The target is a transcriptional repressor from bacteria.

Target sequence: MAATSAHRVSTGERINADAKPGRLQKALENRRVRLTRQRRAILQVMDSAERHLDAGAILDRAQKIDSRVHRVTVYRTIDLLKRYGLIDELDLLHLRGDQHYYESHGPRDHIHVACLRCGKVREFESSLFEQMKAQIERDCNLKITVTRTEIGGYCESCRK

Starting binder sequence: SYRARRRRIKLRRYRRTKRDYDAYVAYYYATGGPQNPDAREHYEEVKGEFDIFEADFYEFMRRNPQ

Predicted starting complex, target first:
């Protein structure tokens, strides 16, 4: 079953079912969440992604690992990860309308910079952002426990 | 608007997921799934996940009428 799905992958895009557990899988295991084969496939896709993925892309890639992965399982896994604060939902203002992108919640805050036409997302880190957070904590008398910063624009290829 | 956009997203997600779910259920019964313990376990998990997903959808729509 899974081998049939893998026949469609001609390059390094094939995701190995035997891959070591990533951060999201370990985090759910630490919370004693039951991990079926299908949920593990979804988590492997999300943990290994080089870029932000929408739910459709997660489903397509997970089905190459385990063809039994169902769309509802993808959305339920996303919802679970959101509840535990393990992923960020990116609501990029979209030329295509209704896509949300998901990424694992990392140990450092960073800024997501997205091209609104092609959908490529980059992570940006800067000491200036850290300084601004320190100023906010000082001037607003609060401890920051979460940040979500998204900047949208058009990359060089999409500005022509 | 923001509210209308979120409603469209939820509706599209539900419609696609329900179509896939209904097709899966039909396949499960057509291929003798209830007589296969592994298939039955997978079916019960998918059904449980869909039931929650569907309940969340109707709750969202009730709270966000057009």
């Amino acid at each position: 079953m899974a081998a049939t799905s893998a026949h469609r992958v001609s390059t390094g895009e094939r995701i190995n079912a035997d891959a070591k557990p990533g951060r999201l899988q370990k985090a759910l295991e630490n919370r004693r969440v039951r991990l079926t084969r299908q949920r593990r496939a979804i988590l492997q896709v999300m943990d290994s992604a080089e870029r932000h993925l929408d739910a459709g892309a997660i489903l397509d890639r997970a089905q190459k690992i385990d063809s039994r992965v169902h769309r509802v399982t993808v959305y339920r896994t996303i919802d679970l990860l959101k509840r535990y604060g393990l992923i960020d939902e990116l609501d990029l203002l979209h030329l295509r309308g209704d896509q949300h992108y998901y990424e694992s919640h990392g140990p450092r805050d960073h800024i997501h910079v997205a091209c609104l036409r092609c959908g490529k997302v980059r992570e940006f880190e800067s000491s200036l952002f850290e300084q601004m957070k320190a100023q906010i904590e000082r001037d607003c008398n609060l401890k920051i426990t979460v940040t979500r910063t998204e900047i949208g624009g058009y990359c060089e290829s999409c500005r022509k | 608007s923001y509210r209308a956009r979120r409603r469209r997203i939820k509706l599209r997600r539900y419609r696609r997921t329900k179509r896939d779910y209904d097709a899966y259920v039909a396949y499960y019964y057509a291929t003798g799934g209830p007589q296969n313990p592994d298939a039955r376990e997978h079916y019960e998990e998918v059904k449980g996940e869909f039931d929650i997903f569907e309940a969340d959808f109707y709750e969202f729509m009730r709270r966000n009428p057009q």

Everything below, from the shapes of the complexes to how tightly each design binds, is a computed prediction, and nothing has been measured in the lab.

The first design carries R13Y. R13 sits on the binder's first helix, where its side chain lies against the target's Y75. This binder is predicted to bind more weakly than the starting design, so the starting design stays as the parent. The new Y13 still rests against Y75, so the contacts alone don't explain the drop. One possibility is that a long, flexible polar side chain suits this spot better than a bulky ring.

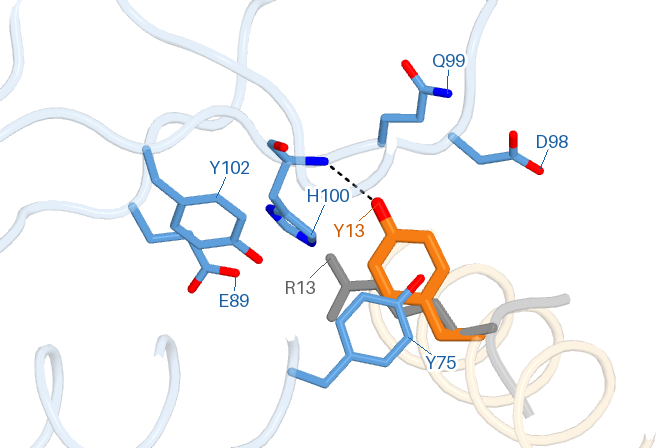
Close-up of R13Y beside target residues Y75, D98 and H100, with the old side chain in gray, the new one in orange and the target in blue. Only one of the repeated predictions is pictured each time, with dashes for its possible hydrogen bonds; the text goes by what most predictions agree on, which may be fewer bonds.

Next comes I9H, also on the first helix. In the parent, I9 makes nonpolar contact with the target's D98 and H100, two neighbors on a loop. Following this replacement, the binder is expected to hold the target more tightly, and I9H becomes part of the new parent. H9 hydrogen-bonds to the backbone of D98 and to H100, while the binder's R13 picks up a salt bridge with the target's D79. R5 gives up a hydrogen bond to the backbone of G97. Histidine can form hydrogen bonds that isoleucine cannot, which may account for the gain.

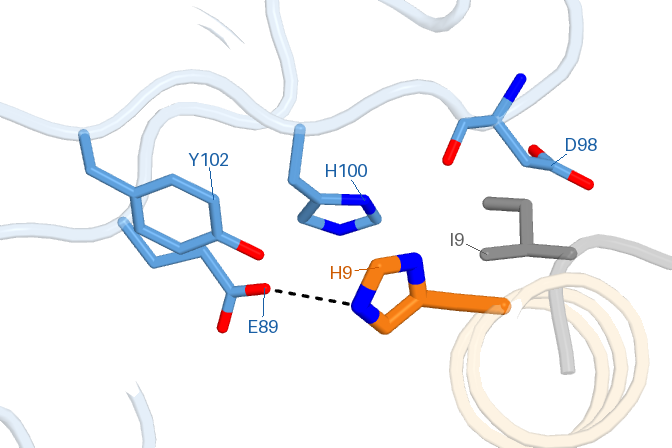
Close-up of I9H beside target residues D98 and H100.

T17I changes a residue further along the first helix. T17 is a small side chain nestled against the target's R71 and V72. The modelled effect on target engagement is a large reduction relative to the parent, which is kept. I17 still touches R71 and V72 and even adds Y75, but contacts disappear elsewhere: H9 loses its hydrogen bond to the D98 backbone, E49 no longer meets V72, and F53 no longer meets Y75. The likely reason is size, with the bulkier side chain disturbing how the rest of the binder sits.

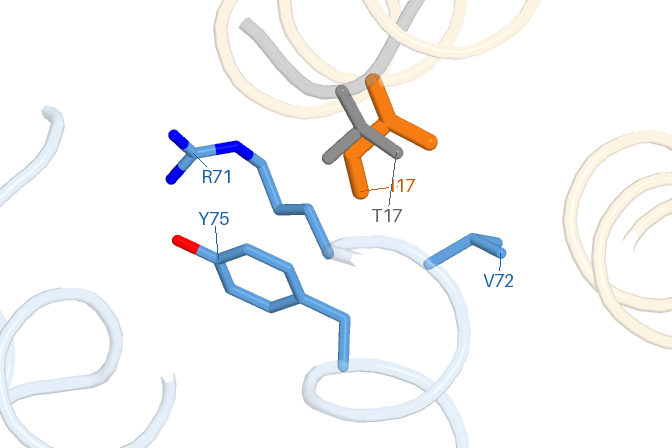
Close-up of T17I beside target residues R71, V72 and Y75.

R5K is a replacement near the start of the first helix. R5 hydrogen-bonds to the target's H94 and lies against it. Introduced into the binder, K5 gives a predicted affinity that is badly compromised, and the parent stands. The model no longer settles on a reliable placement for the complex, so there are no new contacts to read. Both side chains are positively charged, so charge alone isn't the issue. Arginine's larger head group can form more hydrogen bonds than lysine's single amine, and that may be what is missed here.

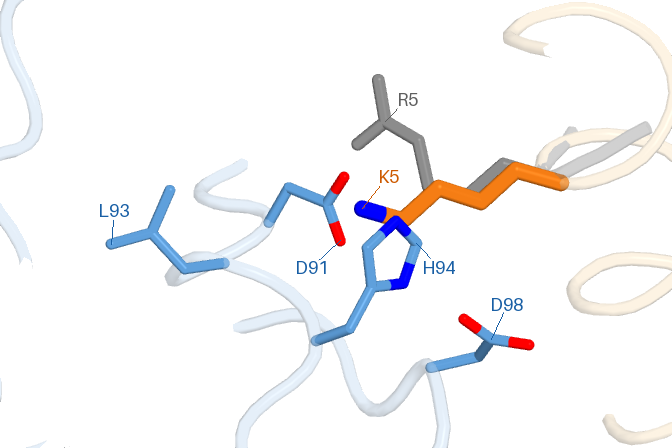
Close-up of R5K near target residues D91 and H94, with the variant laid onto the earlier design's pose.

I52Y moves to the binder's second helix, where I52 rests against the target's R76. Against the target, the I52Y variant is predicted to perform on par with the parent, which is retained. Y52 keeps the contact with R76. Elsewhere the binder's D56 ends up near the target's D79, and two negative charges side by side are generally unfavorable. The contact with R76 seems to be available to either side chain, which fits the flat result.

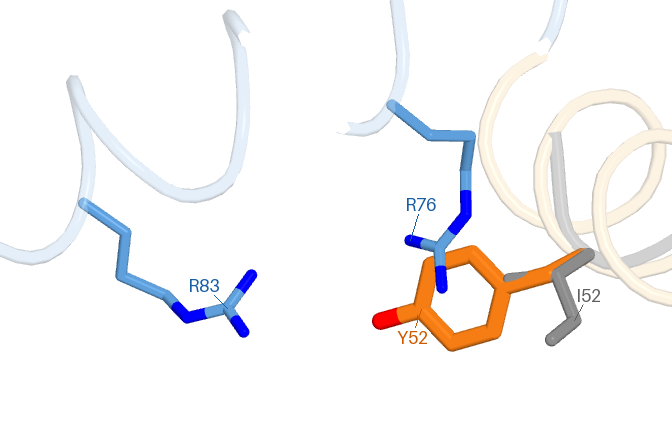
Close-up of I52Y beside target residues R76 and R83.

The next design makes two changes on the first helix at once, T17N/D20N. T17 touches the target's R71 and V72, and D20 forms a salt bridge with R71. This binder is predicted to bind far more weakly than the parent, and neither replacement is carried forward. The modelled complex has no dependable arrangement, so the new asparagines can't be assigned contacts. Asparagine is neutral, so D20N removes the negative charge that pairs with R71. That loss is a plausible contributor, but with both residues changed together the damage can't be pinned on either.

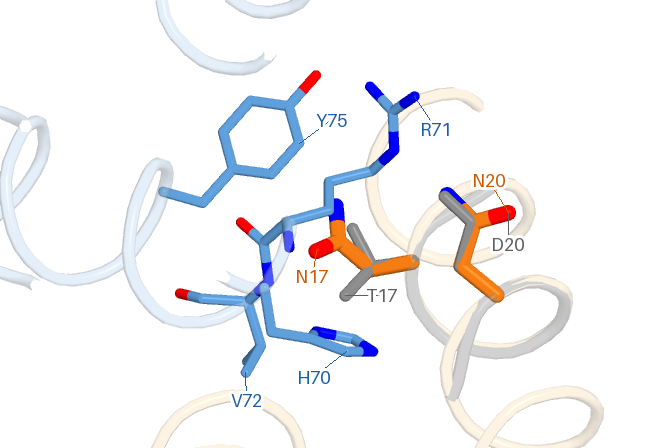
Close-up of T17N/D20N near target residues H70, R71 and V72, with the variant laid onto the earlier design's pose.

E49D shortens an acidic side chain on the second helix. E49 forms salt bridges with the target's R39 and R76 and also touches V72. Following this replacement, the binder is predicted to grip the target more tightly, and D49 enters the parent. D49 keeps the salt bridge with R39, stays in contact with V72 and R76 without the second salt bridge, and gains a hydrogen bond to T73. Elsewhere, D56 now pairs with the target's R83. The negative charge is kept while the shorter side chain finds a new polar partner, which may be why the change helps.

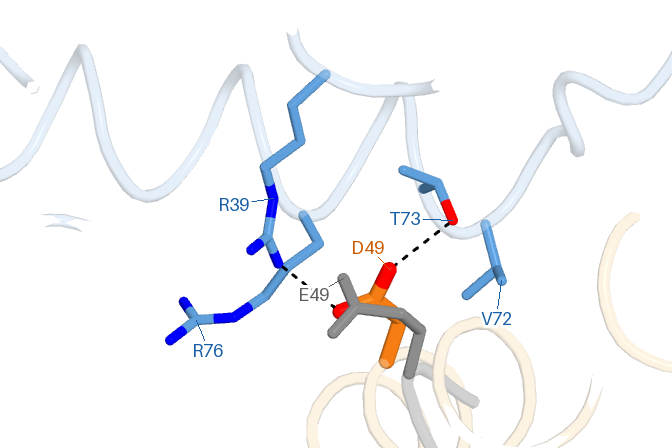
Close-up of E49D beside target residues R39, V72, T73 and R76.

H9I/R16Q returns position 9 to isoleucine and changes position 16 in the same step, both on the first helix. H9 hydrogen-bonds to the target's H100 and lies against it, while R16 sits against R71, placing two positive charges close together. Modelled target engagement is improved relative to the parent, so both replacements are kept. I9 regains nonpolar contact with D98 and H100, and Q16 still touches R71. Neutral glutamine removes the repulsion between like charges, a reasonable source of the gain, though the pair was not tested separately.

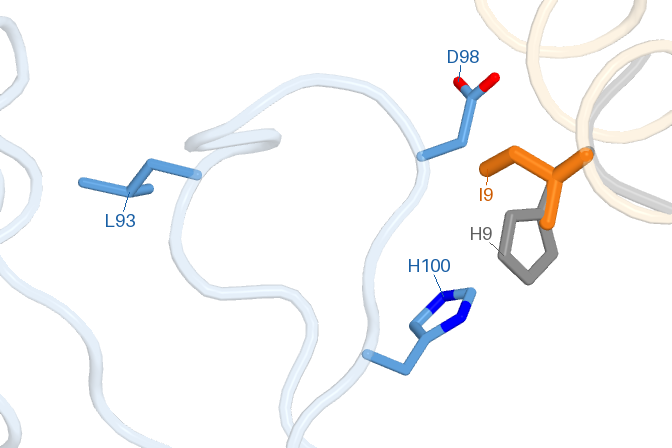
Close-up of H9I, one of the two replacements in this design, beside target residues L93, D98 and H100.

Y24L replaces an aromatic residue on the first helix. Y24 lies against the target's H70. Introduced into the binder, L24 gives a predicted affinity that is essentially conserved, and the parent is unchanged. L24 still touches H70, and the backbone of the binder's Y21 gains a hydrogen bond to the same histidine. An aromatic ring doesn't appear to be essential for this contact.

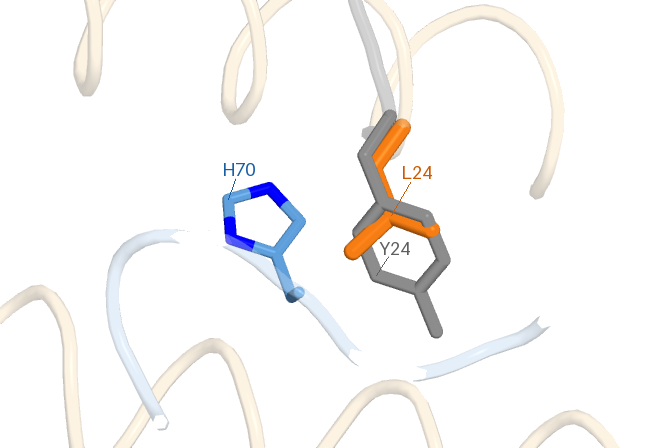
Close-up of Y24L beside target residue H70.

D49H revisits position 49 on the second helix. D49 has a salt bridge with the target's R39, a hydrogen bond to T73, and contacts with V72, T73 and R76. Against the target, the D49H variant is predicted to perform far worse than the parent, so D49 stays. H49 keeps nearly the same neighbors and hydrogen-bonds to both R39 and T73. Elsewhere, E45 loses its contact with Q38 and D56 its salt bridge with R83. What position 49 itself gives up is a negative charge facing arginines, and that is the likeliest cause.

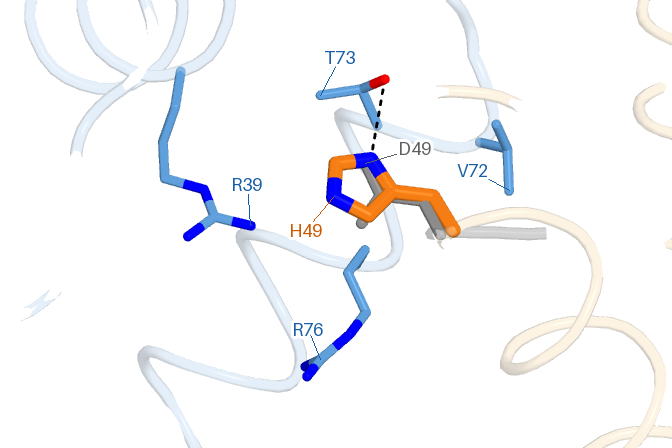
Close-up of D49H beside target residues R39, V72, T73 and R76.

N36D sits in a loop of the binder, where N36 has no lasting contact with the target. This binder is predicted to bind about as strongly as the parent, which remains in place. D36 makes no lasting contact either. With nothing from the target within reach, the added negative charge has little to act on.

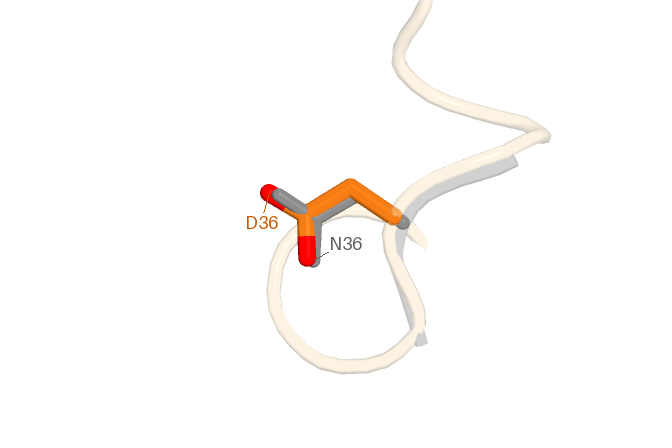
Close-up of N36D in the binder's loop, where no target residue is near enough to be drawn.

Y24N returns to position 24 on the first helix, where Y24 rests against the target's H70. Following this replacement, the binder is expected to hold the target about as tightly as the parent, and Y24 is kept. N24 still meets H70, and the backbone of Y21 again gains a hydrogen bond to that histidine. A small polar side chain appears to serve here much as a larger one does.

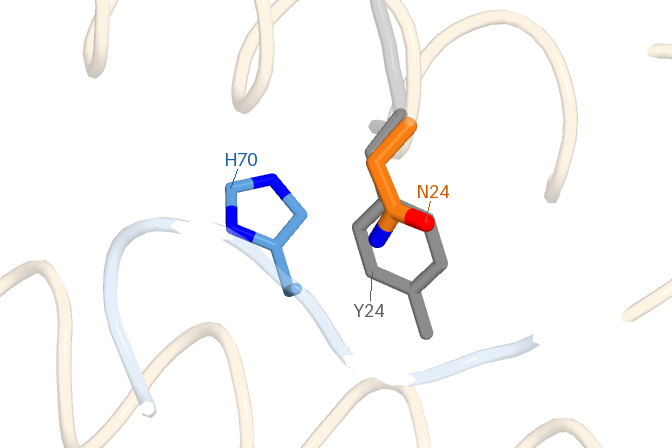
Close-up of Y24N beside target residue H70.

R13Q returns to position 13 on the first helix. In the current parent, R13 lies against the target's Y75 and hydrogen-bonds to H100. Modelled target engagement is comparable to that of the parent, which carries on unchanged. Q13 keeps the contact with Y75 but loses the hydrogen bond to H100, while D56 gains a salt bridge with R76. Glutamine is also flexible and polar, so the positive charge itself seems dispensable here.

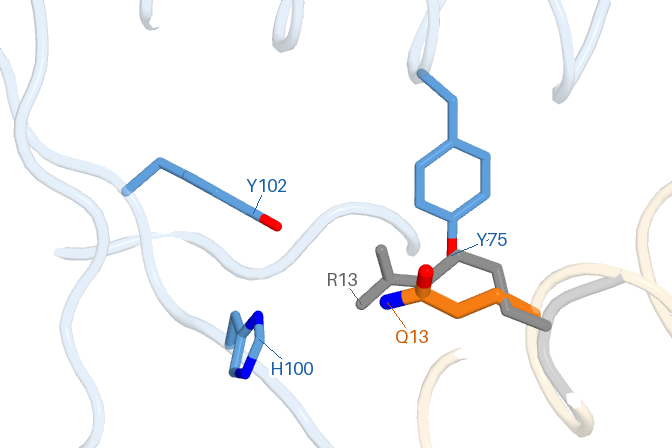
Close-up of R13Q beside target residues Y75 and H100.

R12K exchanges one positive side chain for another on the first helix. R12 forms a salt bridge with the target's D98 and lies against it. Introduced into the binder, K12 gives a predicted affinity that is roughly conserved, and R12 remains in the parent. K12 has only a marginal contact with D98, but R5 now touches L93 and hydrogen-bonds to its backbone. The new contacts at R5 may offset what is lost at position 12.

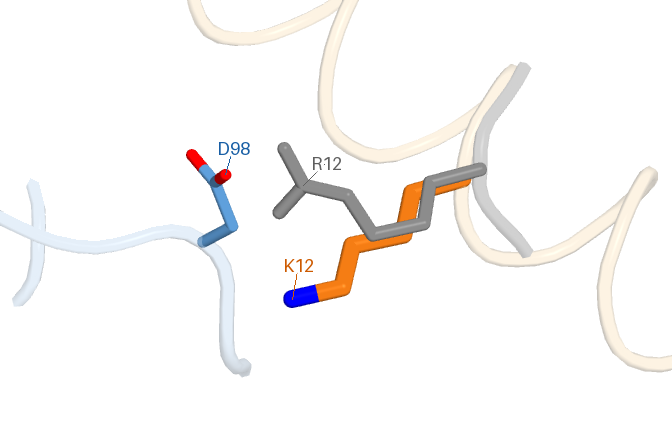
Close-up of R12K beside target residue D98.

V46I adds a single carbon to a nonpolar side chain on the second helix. V46 sits against the target's H70. Against the target, the V46I variant is predicted to perform worse than the parent, so valine stays. I46 still contacts H70, but the neighboring E45 no longer touches Q38. The extra bulk may be slightly too much for a close-fitting spot, though the contacts give only a faint clue.

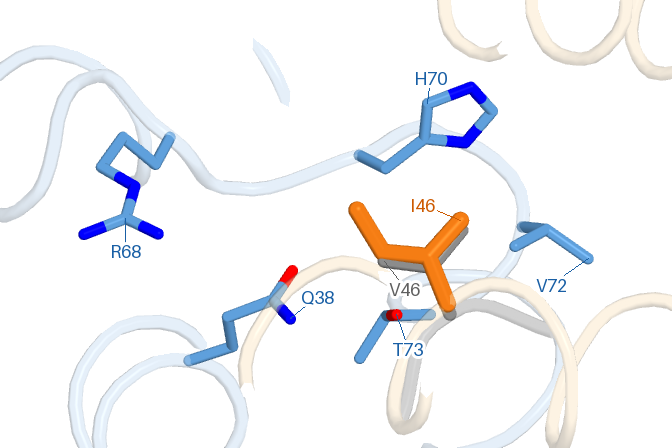
Close-up of V46I beside target residues Q38, R68 and H70.

D20N/F50V changes one residue on each helix. D20 forms a salt bridge with the target's R71, and its backbone hydrogen-bonds to H70. F50 lies against V72. This binder is predicted to bind far more weakly than the parent, and both original residues are kept. N20 has only a slight hold on H70 and R71, while V50 still reaches V72. Elsewhere, I9 loses H100 and D49 loses its contact with T73. Losing the charge that pairs with R71 probably hurts, but the smaller side chain at position 50 may contribute too.

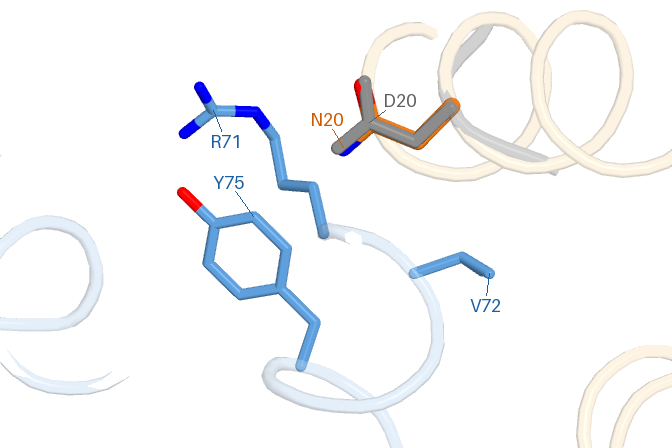
Close-up of D20N, one of the two replacements in this design, near target residues R71, V72 and Y75, with the old binder laid onto the new pose.

F53L trims an aromatic residue on the second helix. F53 lies against the target's V72 and Y75. Following this replacement, the binder is predicted to hold the target less tightly, and F53 stays. L53 touches V72 and R76 but no longer Y75. Y21 and V46 gain contact with V72, while D49 loses its contacts with V72 and T73. Leucine can't offer an aromatic ring to Y75, which may be why the new contacts don't make up the difference.

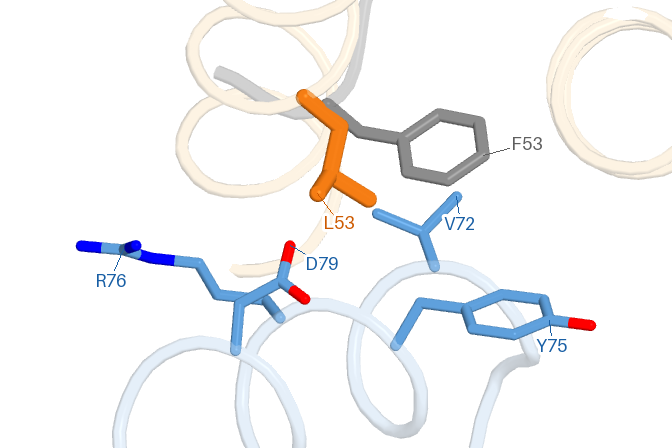
Close-up of F53L beside target residues V72, Y75 and R76.

The overall best is the parent that came out of H9I/R16Q. It differs from the starting design by only R16Q and E49D, since position 9 is isoleucine again, and it is predicted to bind far better than the start.

Final binder sequence: SYRARRRRIKLRRYRQTKRDYDAYVAYYYATGGPQNPDAREHYEEVKGDFDIFEADFYEFMRRNPQ

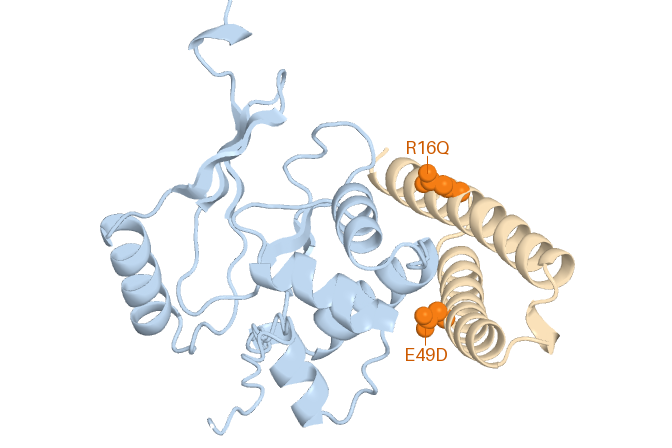
The whole final complex, with the target in pale blue, the binder in pale orange and the side chains that differ from the start shown as orange spheres.

Taken together, the predictions favor a binder that matches this target's charges and fits closely around its helix residues V72, Y75 and R76. The arginines want acids opposite them. Position 49 does best as aspartate, does less well as glutamate, and suffers badly as histidine. Aspartate at position 20, facing R71, also looks valuable, although D20N was only tried alongside other changes. Near R71, glutamine at position 16 looks preferable to arginine, with the caution that it arrived together with H9I.

At the other end of the interface, position 5 wants arginine by H94, and lysine is a poor stand-in. Position 9 can use either isoleucine or histidine against D98 and H100. Position 13 accepts arginine or glutamine, but tyrosine is best avoided.

Around V72, side-chain size matters. Position 17 favors a small threonine over isoleucine, and position 53 favors phenylalanine over leucine. By H70, position 46 favors valine over isoleucine. The role of F50 is less certain, because it was changed only together with D20. Positions 12, 24, 36 and 52 tolerate the replacements tried, so they offer freedom more than leverage. What the predictions warn against is placing positive charge beside the target's arginines, removing the acids that pair with them, and adding bulk where the fit is already close.